Q: What is the target, and where is the site?

A: It is bacterial gas vesicle protein K. The site is a helical surface mixing hydrophobic and charged side chains.

Q: The binder is a nanobody, numbered sequentially rather than by an antibody scheme.

Target sequence: MQRAARPPRWNADPEEVRRAVLKLVLTLVELIRQLLERQAIRRMEAGTLTDDETESVGLALMRLHETIQDLARDFDISPDELNLDLGPAGKLM

Starting binder: QVQLQESGGGLVQAGGSLRLSCAASGSIFRGGFWTWYRQAPGKQREWVATMTYTGTIYYASSVEGRFTLSRDNAKNTVYLQMNSLKPEDTAVYYCNLARFSKAYWGQGTQVTVSS

Computed backbone of the complex, before any changes:
Amino acid sequence: MQRAARPPRWNADPEEVRRAVLKLVLTLVELIRQLLERQAIRRMEAGTLTDDETESVGLALMRLHETIQDLARDFDISPDELNLDLGPAGKLM
Amino acid sequence: QVQLQESGGGLVQAGGSLRLSCAASGSIFRGGFWTWYRQAPGKQREWVATMTYTGTIYYASSVEGRFTLSRDNAKNTVYLQMNSLKPEDTAVYYCNLARFSKAYWGQGTQVTVSS
């Protein structure tokens, strides 16, 4: 039997908890951005986007990315910490 | 104001290679949504390749494995390396950049692949 000196369930520094929650939220938003990006690419290859739609989608995705980067920087979260593997979820798009 | 200047088009024999360039005016390049399109006479414009602002690259299935998109951030320039060219690659190639709430288009460069 191993009775580790494991801390209580609520041993996290409040600042560490805040950073972890923000990282989770930004990771989810980055996932949504990646799914939208894959959908946009599929539409571009299929030729079902007009010039205006292509412009709008590209600009929207770029602005979302910049916002995610700005927020991550504000909370000292490296952009590399937000990487996600889209695996099967990417195929559903 | 951003302006795009395309270059590198020309006449080449089938199986040959060309390298297209698309240079953006301006000093800042945080990235952008860089897309190459092409349009052959009498046909609709066709999507060729896109590099996103994160550097992820997507290719149309008709060119994957033969074309390579790359970027030189110091020169604000995107390159399309076209290898193993076929007559069906003959078209005017256009560069598009989406950045700063605007999309910019170049005037196009002709690529002609003979026989």

How are substitutions judged?

A: Each candidate is compared with the baseline, the best binder so far. All structures and binding effects are computed from modelled interfaces, not measured.

Q: The first candidate combines Arg30Ile in CDR1 and Thr56Asn in CDR2. Neither original residue contacts the target steadily. Is the pair worth keeping?

A: Not especially; predicted binding barely changes, so the baseline stands. Ile30 makes no steady contact either. Asn56 gains a hydrogen bond to target Glu37 while binder Thr52 loses its own, perhaps an even trade.

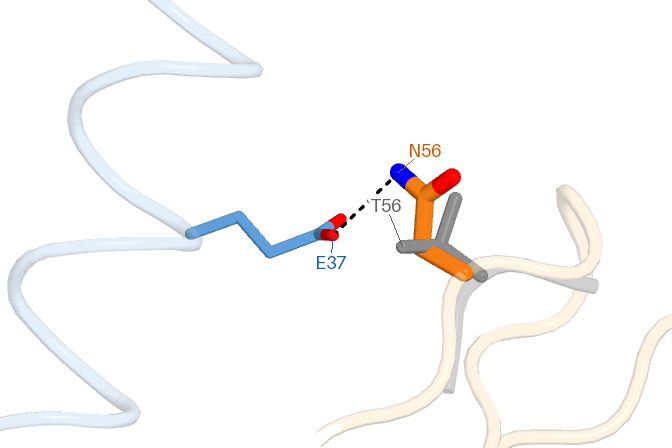
Thr56Asn beside target Glu37, with the old side chain gray, the new one orange and target residues blue. Here and below, any dashes link polar atoms that lie close in one sampled model; the text counts only contacts that most of the models share.

Q: In CDR1, Gly32 grazes target Met62, and Phe33 rests against target Ile41 and Gly58. What is the impact of Gly32Ser with Phe33Lys?

A: Predicted binding strength decreases, and the candidate cannot be placed reliably. A charge probably suits this hydrophobic patch poorly, though the serine may also contribute.

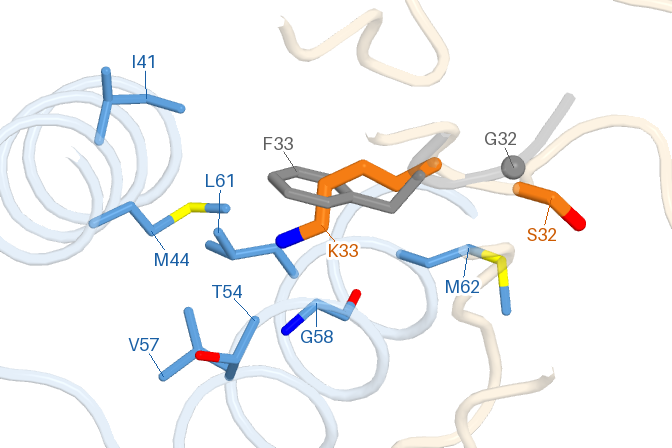
Gly32Ser and Phe33Lys, overlaid on the earlier pose, near target Ile41, Gly58 and Met62.

Q: Tyr53 in CDR2 lies against target Arg33, Leu61, Met62 and His65, hydrogen bonding to Arg33 and the Leu61 backbone. Does Tyr53Arg outperform the baseline?

A: No, it is predicted to underperform, with an uncertain binding position. Arginine may be repelled by target Arg33 and fit poorly against the nonpolar residues.

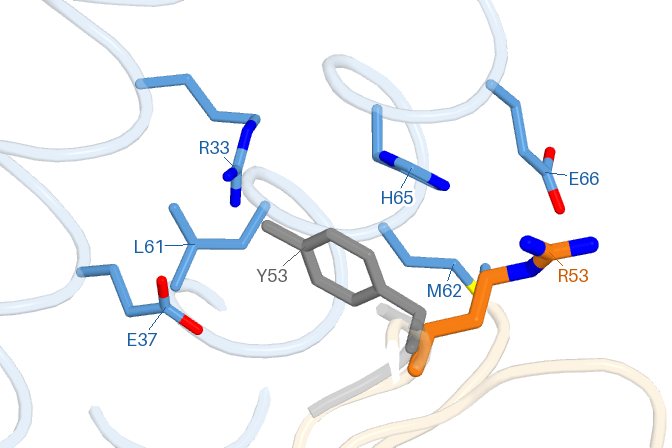
Tyr53Arg near target Arg33, Leu61, Met62 and His65.

Q: Ala98 in CDR3 touches target Leu59. Does Ala98Val improve affinity?

A: Yes, predicted affinity improves, and this becomes the baseline. Val98 keeps Leu59 and also reaches target Glu55, although binder Thr52 loses its hydrogen bond to target Glu37. The larger nonpolar side chain probably fills space that alanine leaves open.

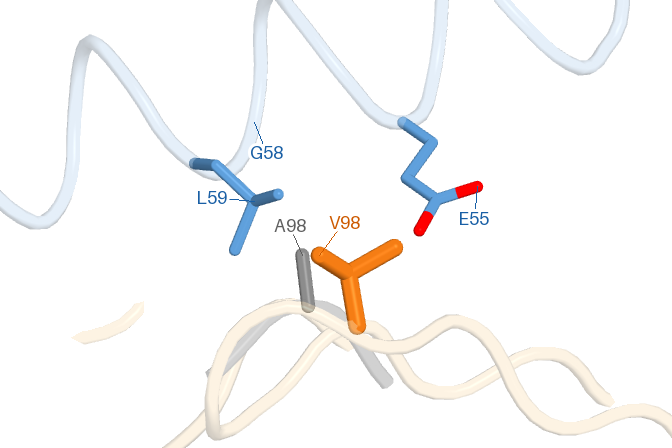
Ala98Val near target Glu55, Gly58 and Leu59.

Q: In CDR2, Thr52 touches target Glu37, while Tyr58 hydrogen bonds to it and lies against both it and target Ile41. Does Thr52Tyr with Tyr58Lys improve recognition?

A: No, predicted recognition worsens greatly, and no dependable pose emerges. Crowding at 52 or loss of the ring at 58 could be responsible; this pair cannot separate them.

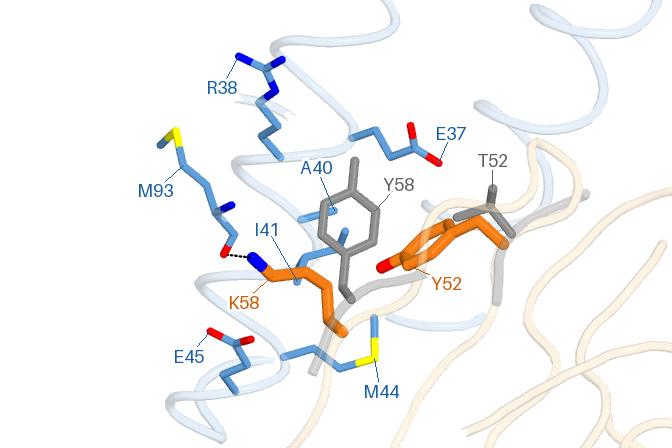
Thr52Tyr and Tyr58Lys near target Glu37, Arg38 and Ile41.

Q: Val98 sits against target Glu55 and Leu59. Does Val98Thr sacrifice binding strength?

A: Yes, predicted strength is sacrificed, and the placement becomes unreliable. Threonine has nearly valine's shape but swaps a methyl for a hydroxyl, suggesting that this spot favors nonpolar surface.

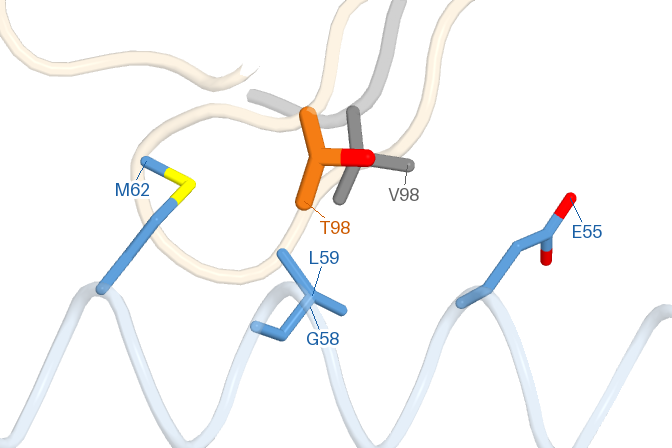
Val98Thr near target Glu55, Leu59 and Met62.

Q: Would Tyr58Val, at the residue touching target Glu37 and Ile41, be worth keeping?

A: No, predicted binding declines sharply, leaving the pose unresolved. Valine is hydrophobic, but it lacks tyrosine's reach and hydroxyl, so it probably cannot replace those contacts.

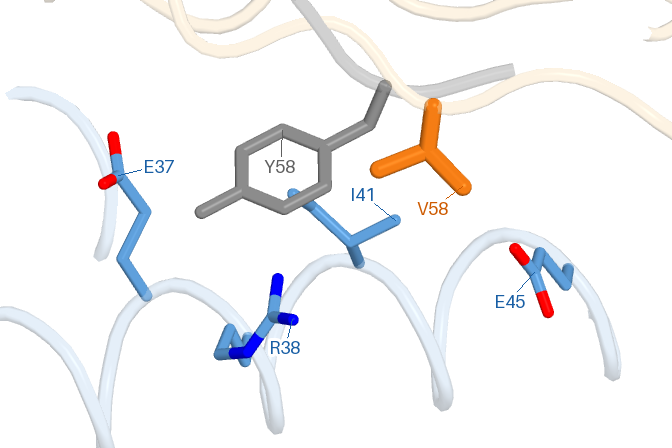
Tyr58Val near target Glu37, Arg38 and Ile41.

Q: What is the impact of Tyr58Arg, replacing that same ring beside target Glu37 and Ile41?

A: Predicted binding strength decreases, less severely than with valine, and the pose is again uncertain. Arginine could in principle pair with Glu37, but may cover Ile41 less well than a ring.

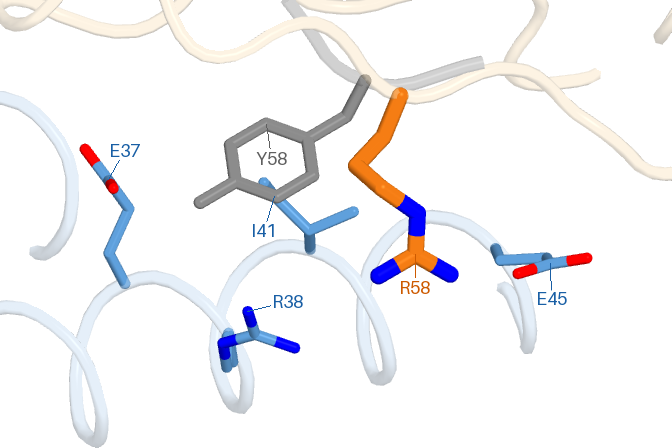
Tyr58Arg near target Glu37, Arg38 and Ile41.

Q: Does Tyr58Glu, also replacing the contacts with target Glu37 and Ile41, outperform the baseline?

A: No, it is predicted to underperform by a wide margin, with no trustworthy placement. It removes the ring and probably brings a negative charge near Glu37. Tyr58 stays.

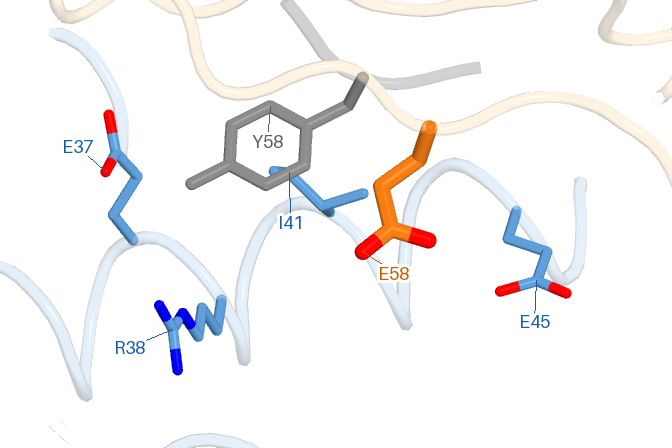
Tyr58Glu near target Glu37, Arg38, Ile41 and Glu45.

Q: Arg30 has no steady partner. Tyr53 hydrogen bonds to target Arg33 and the Leu61 backbone, and touches Leu61, Met62 and His65. Does Arg30Ser with Tyr53Phe improve affinity?

A: Yes, predicted affinity improves, and both enter the baseline. Ser30 has no steady partner either. Phe53 keeps Leu61 and Met62 without the hydrogen bonds, and binder Phe33 loses contact with target Gly58. The hydroxyl seems dispensable, but the contacts don't explain the gain, and neither substitution can be credited alone.

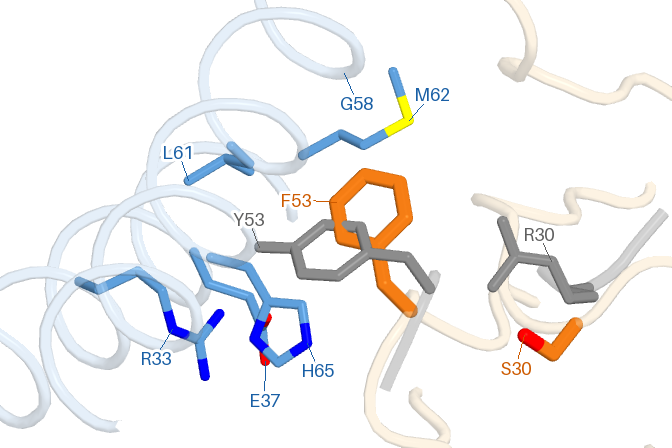
Arg30Ser and Tyr53Phe, with target Arg33, Leu61, Met62 and His65.

Q: Gly32 now has no steady target contact. Does Gly32Ala improve recognition?

A: No, predicted recognition worsens. Ala32 has none either, so contacts offer no explanation. The loop may need a backbone shape that glycine adopts more easily, which would also fit the earlier Gly32Ser candidate.

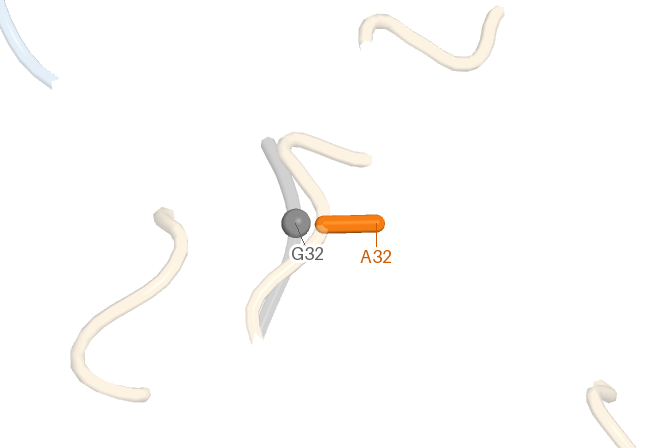
Gly32Ala, with no target residue close enough to be drawn.

Q: Ala103 in CDR3 touches target Glu55 and hydrogen bonds to it through the backbone. Does Ala103Tyr sacrifice binding strength?

A: Yes, predicted strength is sacrificed. Tyr103 still touches Glu55, but the hydrogen bond disappears, perhaps because the bulky ring shifts the backbone.

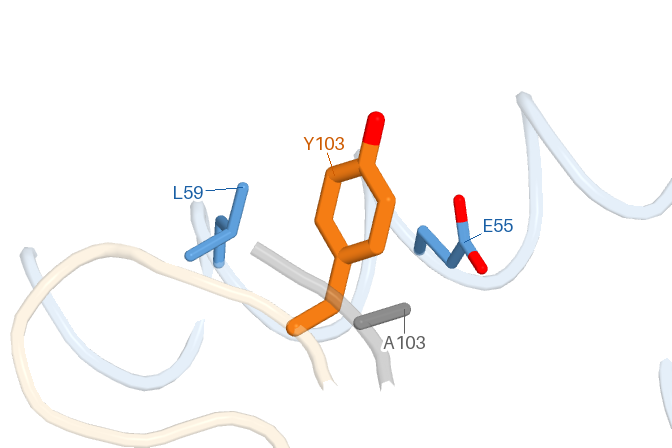
Ala103Tyr near target Glu55 and Leu59.

Q: Lys102 in CDR3 only brushes target Glu55 and Leu59. Would Lys102Gly be worth keeping?

A: Yes, predicted binding improves, making this the baseline. Gly102 merely grazes Glu55, but its neighbors change: binder Phe100 gains target Met62 and Arg63, and Val98 trades target Gly58 for Glu55. Glycine probably lets the loop settle closer against the helix.

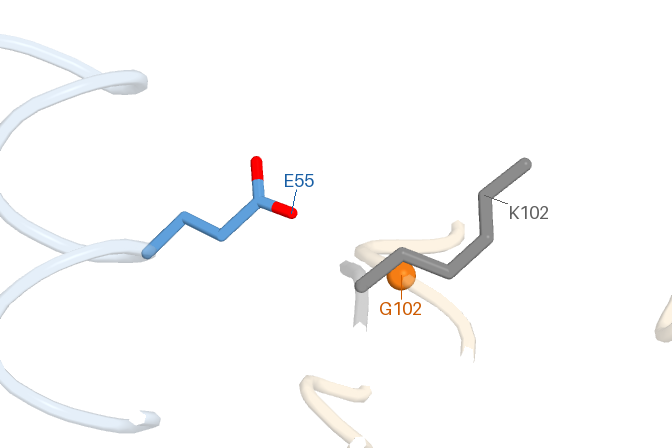
Lys102Gly beside target Glu55.

Q: Phe33 now meets target Gly58, Leu61 and Met62, while Phe100 meets target Met62, Arg63 and Glu66. What is the impact of Phe33Trp with Phe100Gly?

A: Predicted binding strength decreases. Trp33 adds target Glu37 and Ile41 but loses Met62, and Gly100 only skims Leu59, Met62 and Arg63. Binder Thr54 gains target His65, while Val98 loses Glu55. Removing the ring at 100 is a plausible cost, though it is not isolated.

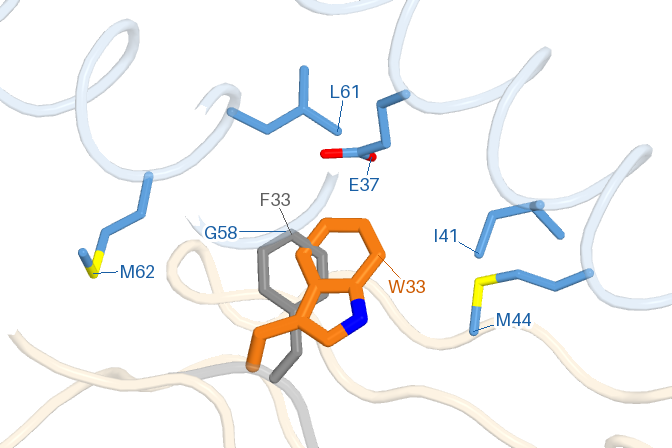
Phe33Trp near target Glu37, Ile41, Gly58, Leu61 and Met62.

Q: Does Phe33Trp with Val98Ala outperform the baseline? Phe33 has those same partners, and Val98 touches target Glu55 and Leu59.

A: No, it is predicted to underperform. Trp33 keeps target Gly58 and Leu61 but again loses Met62, Ala98 only brushes Leu59 and Met62, and binder Thr54 gains target His65. Undoing the earlier valine gain probably hurts, while tryptophan's own effect remains unclear.

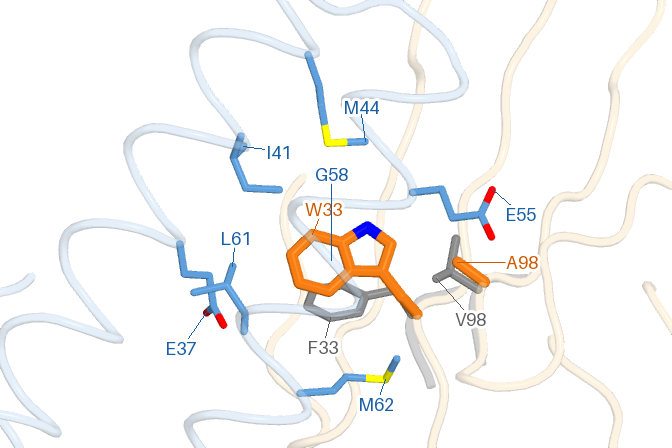
Phe33Trp and Val98Ala near target Glu55, Gly58, Leu61 and Met62.

Q: Phe53 lies against target Leu61, Met62 and His65. Does Phe53Val improve affinity?

A: No, predicted affinity is steady, and the baseline keeps Phe53. Val53 retains Met62 and His65 but not Leu61. Binder Thr54 gains His65, and Ala103 loses its backbone hydrogen bond to target Glu55. Position 53 seems to need hydrophobic contact more than a ring.

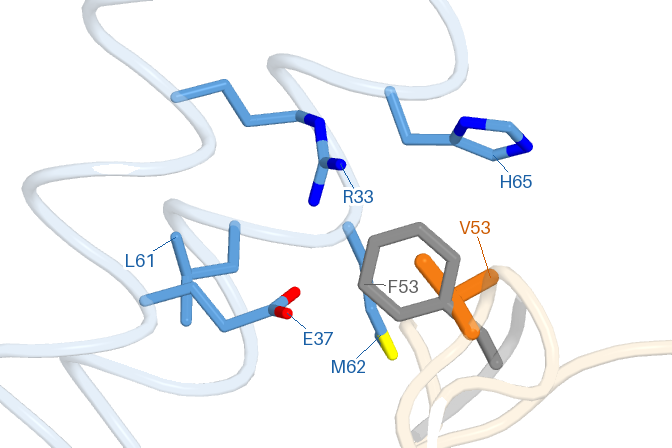
Phe53Val near target Leu61, Met62 and His65.

Q: Phe33 covers target Gly58, Leu61 and Met62, and Gly102 grazes target Glu55. Does Phe33Gly with Gly102Tyr improve recognition?

A: No, predicted recognition worsens greatly, and the binder finds no reliable position. Losing the ring may leave a hollow, and tyrosine may obstruct the seating of CDR3; either or both could matter.

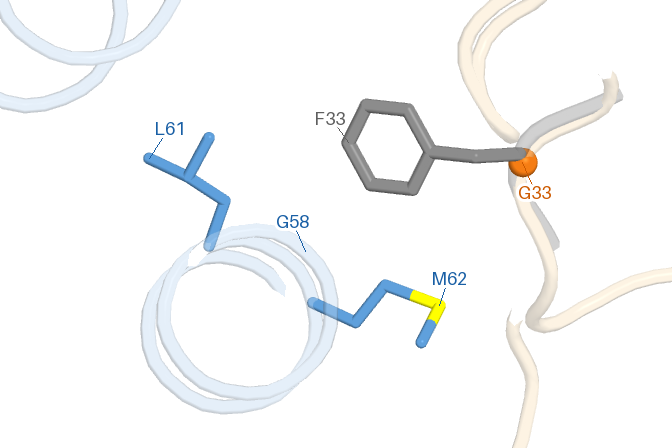
Phe33Gly, overlaid on the earlier pose, near target Gly58, Leu61 and Met62.

Q: Which design is best overall?

A: The one carrying Arg30Ser, Tyr53Phe, Ala98Val and Lys102Gly. It is predicted to bind far better than the start, with a confidently modelled interface.

Final binder: QVQLQESGGGLVQAGGSLRLSCAASGSIFSGGFWTWYRQAPGKQREWVATMTFTGTIYYASSVEGRFTLSRDNAKNTVYLQMNSLKPEDTAVYYCNLVRFSGAYWGQGTQVTVSS

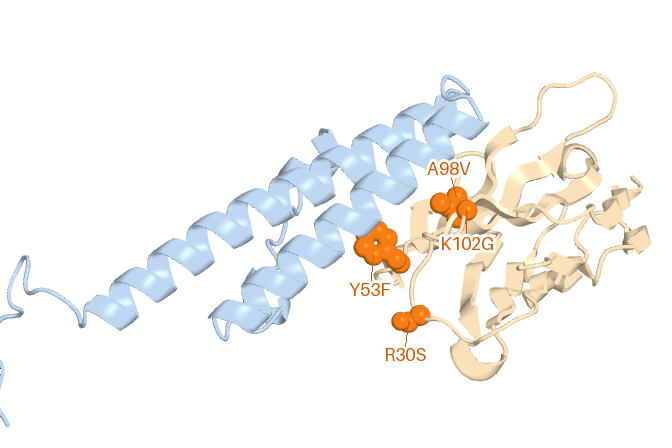
The final complex, with the target pale blue, the binder pale orange and side chains that differ from the start as orange spheres.

Q: What does this target want from a binder?

A: The predictions favor hydrophobic cover along its helices, edged with hydrogen bonds. Binder Tyr58 beats every replacement tried, covering target Glu37, Arg38 and Ile41 and hydrogen bonding to Glu37. Around target Met62, they favor binder Phe33 and Phe100, though both are changed only in pairs, and an uncharged, hydrophobic residue at 53, where phenylalanine and valine perform alike. Against target Glu55 and Leu59, they favor valine at 98, with small residues at 102 and 103.

The framework contributes too, though it is never varied: binder Trp47 lies against target Ile41, Met44 and Glu45, binder Arg45 forms a salt bridge with target Asp51, and binder Ser61 hydrogen bonds to target Glu45.

The predictions argue against charges at binder positions 53 and 58, and probably 33, against a smaller or polar residue at 98, against bulk at 103, and against replacing Gly32.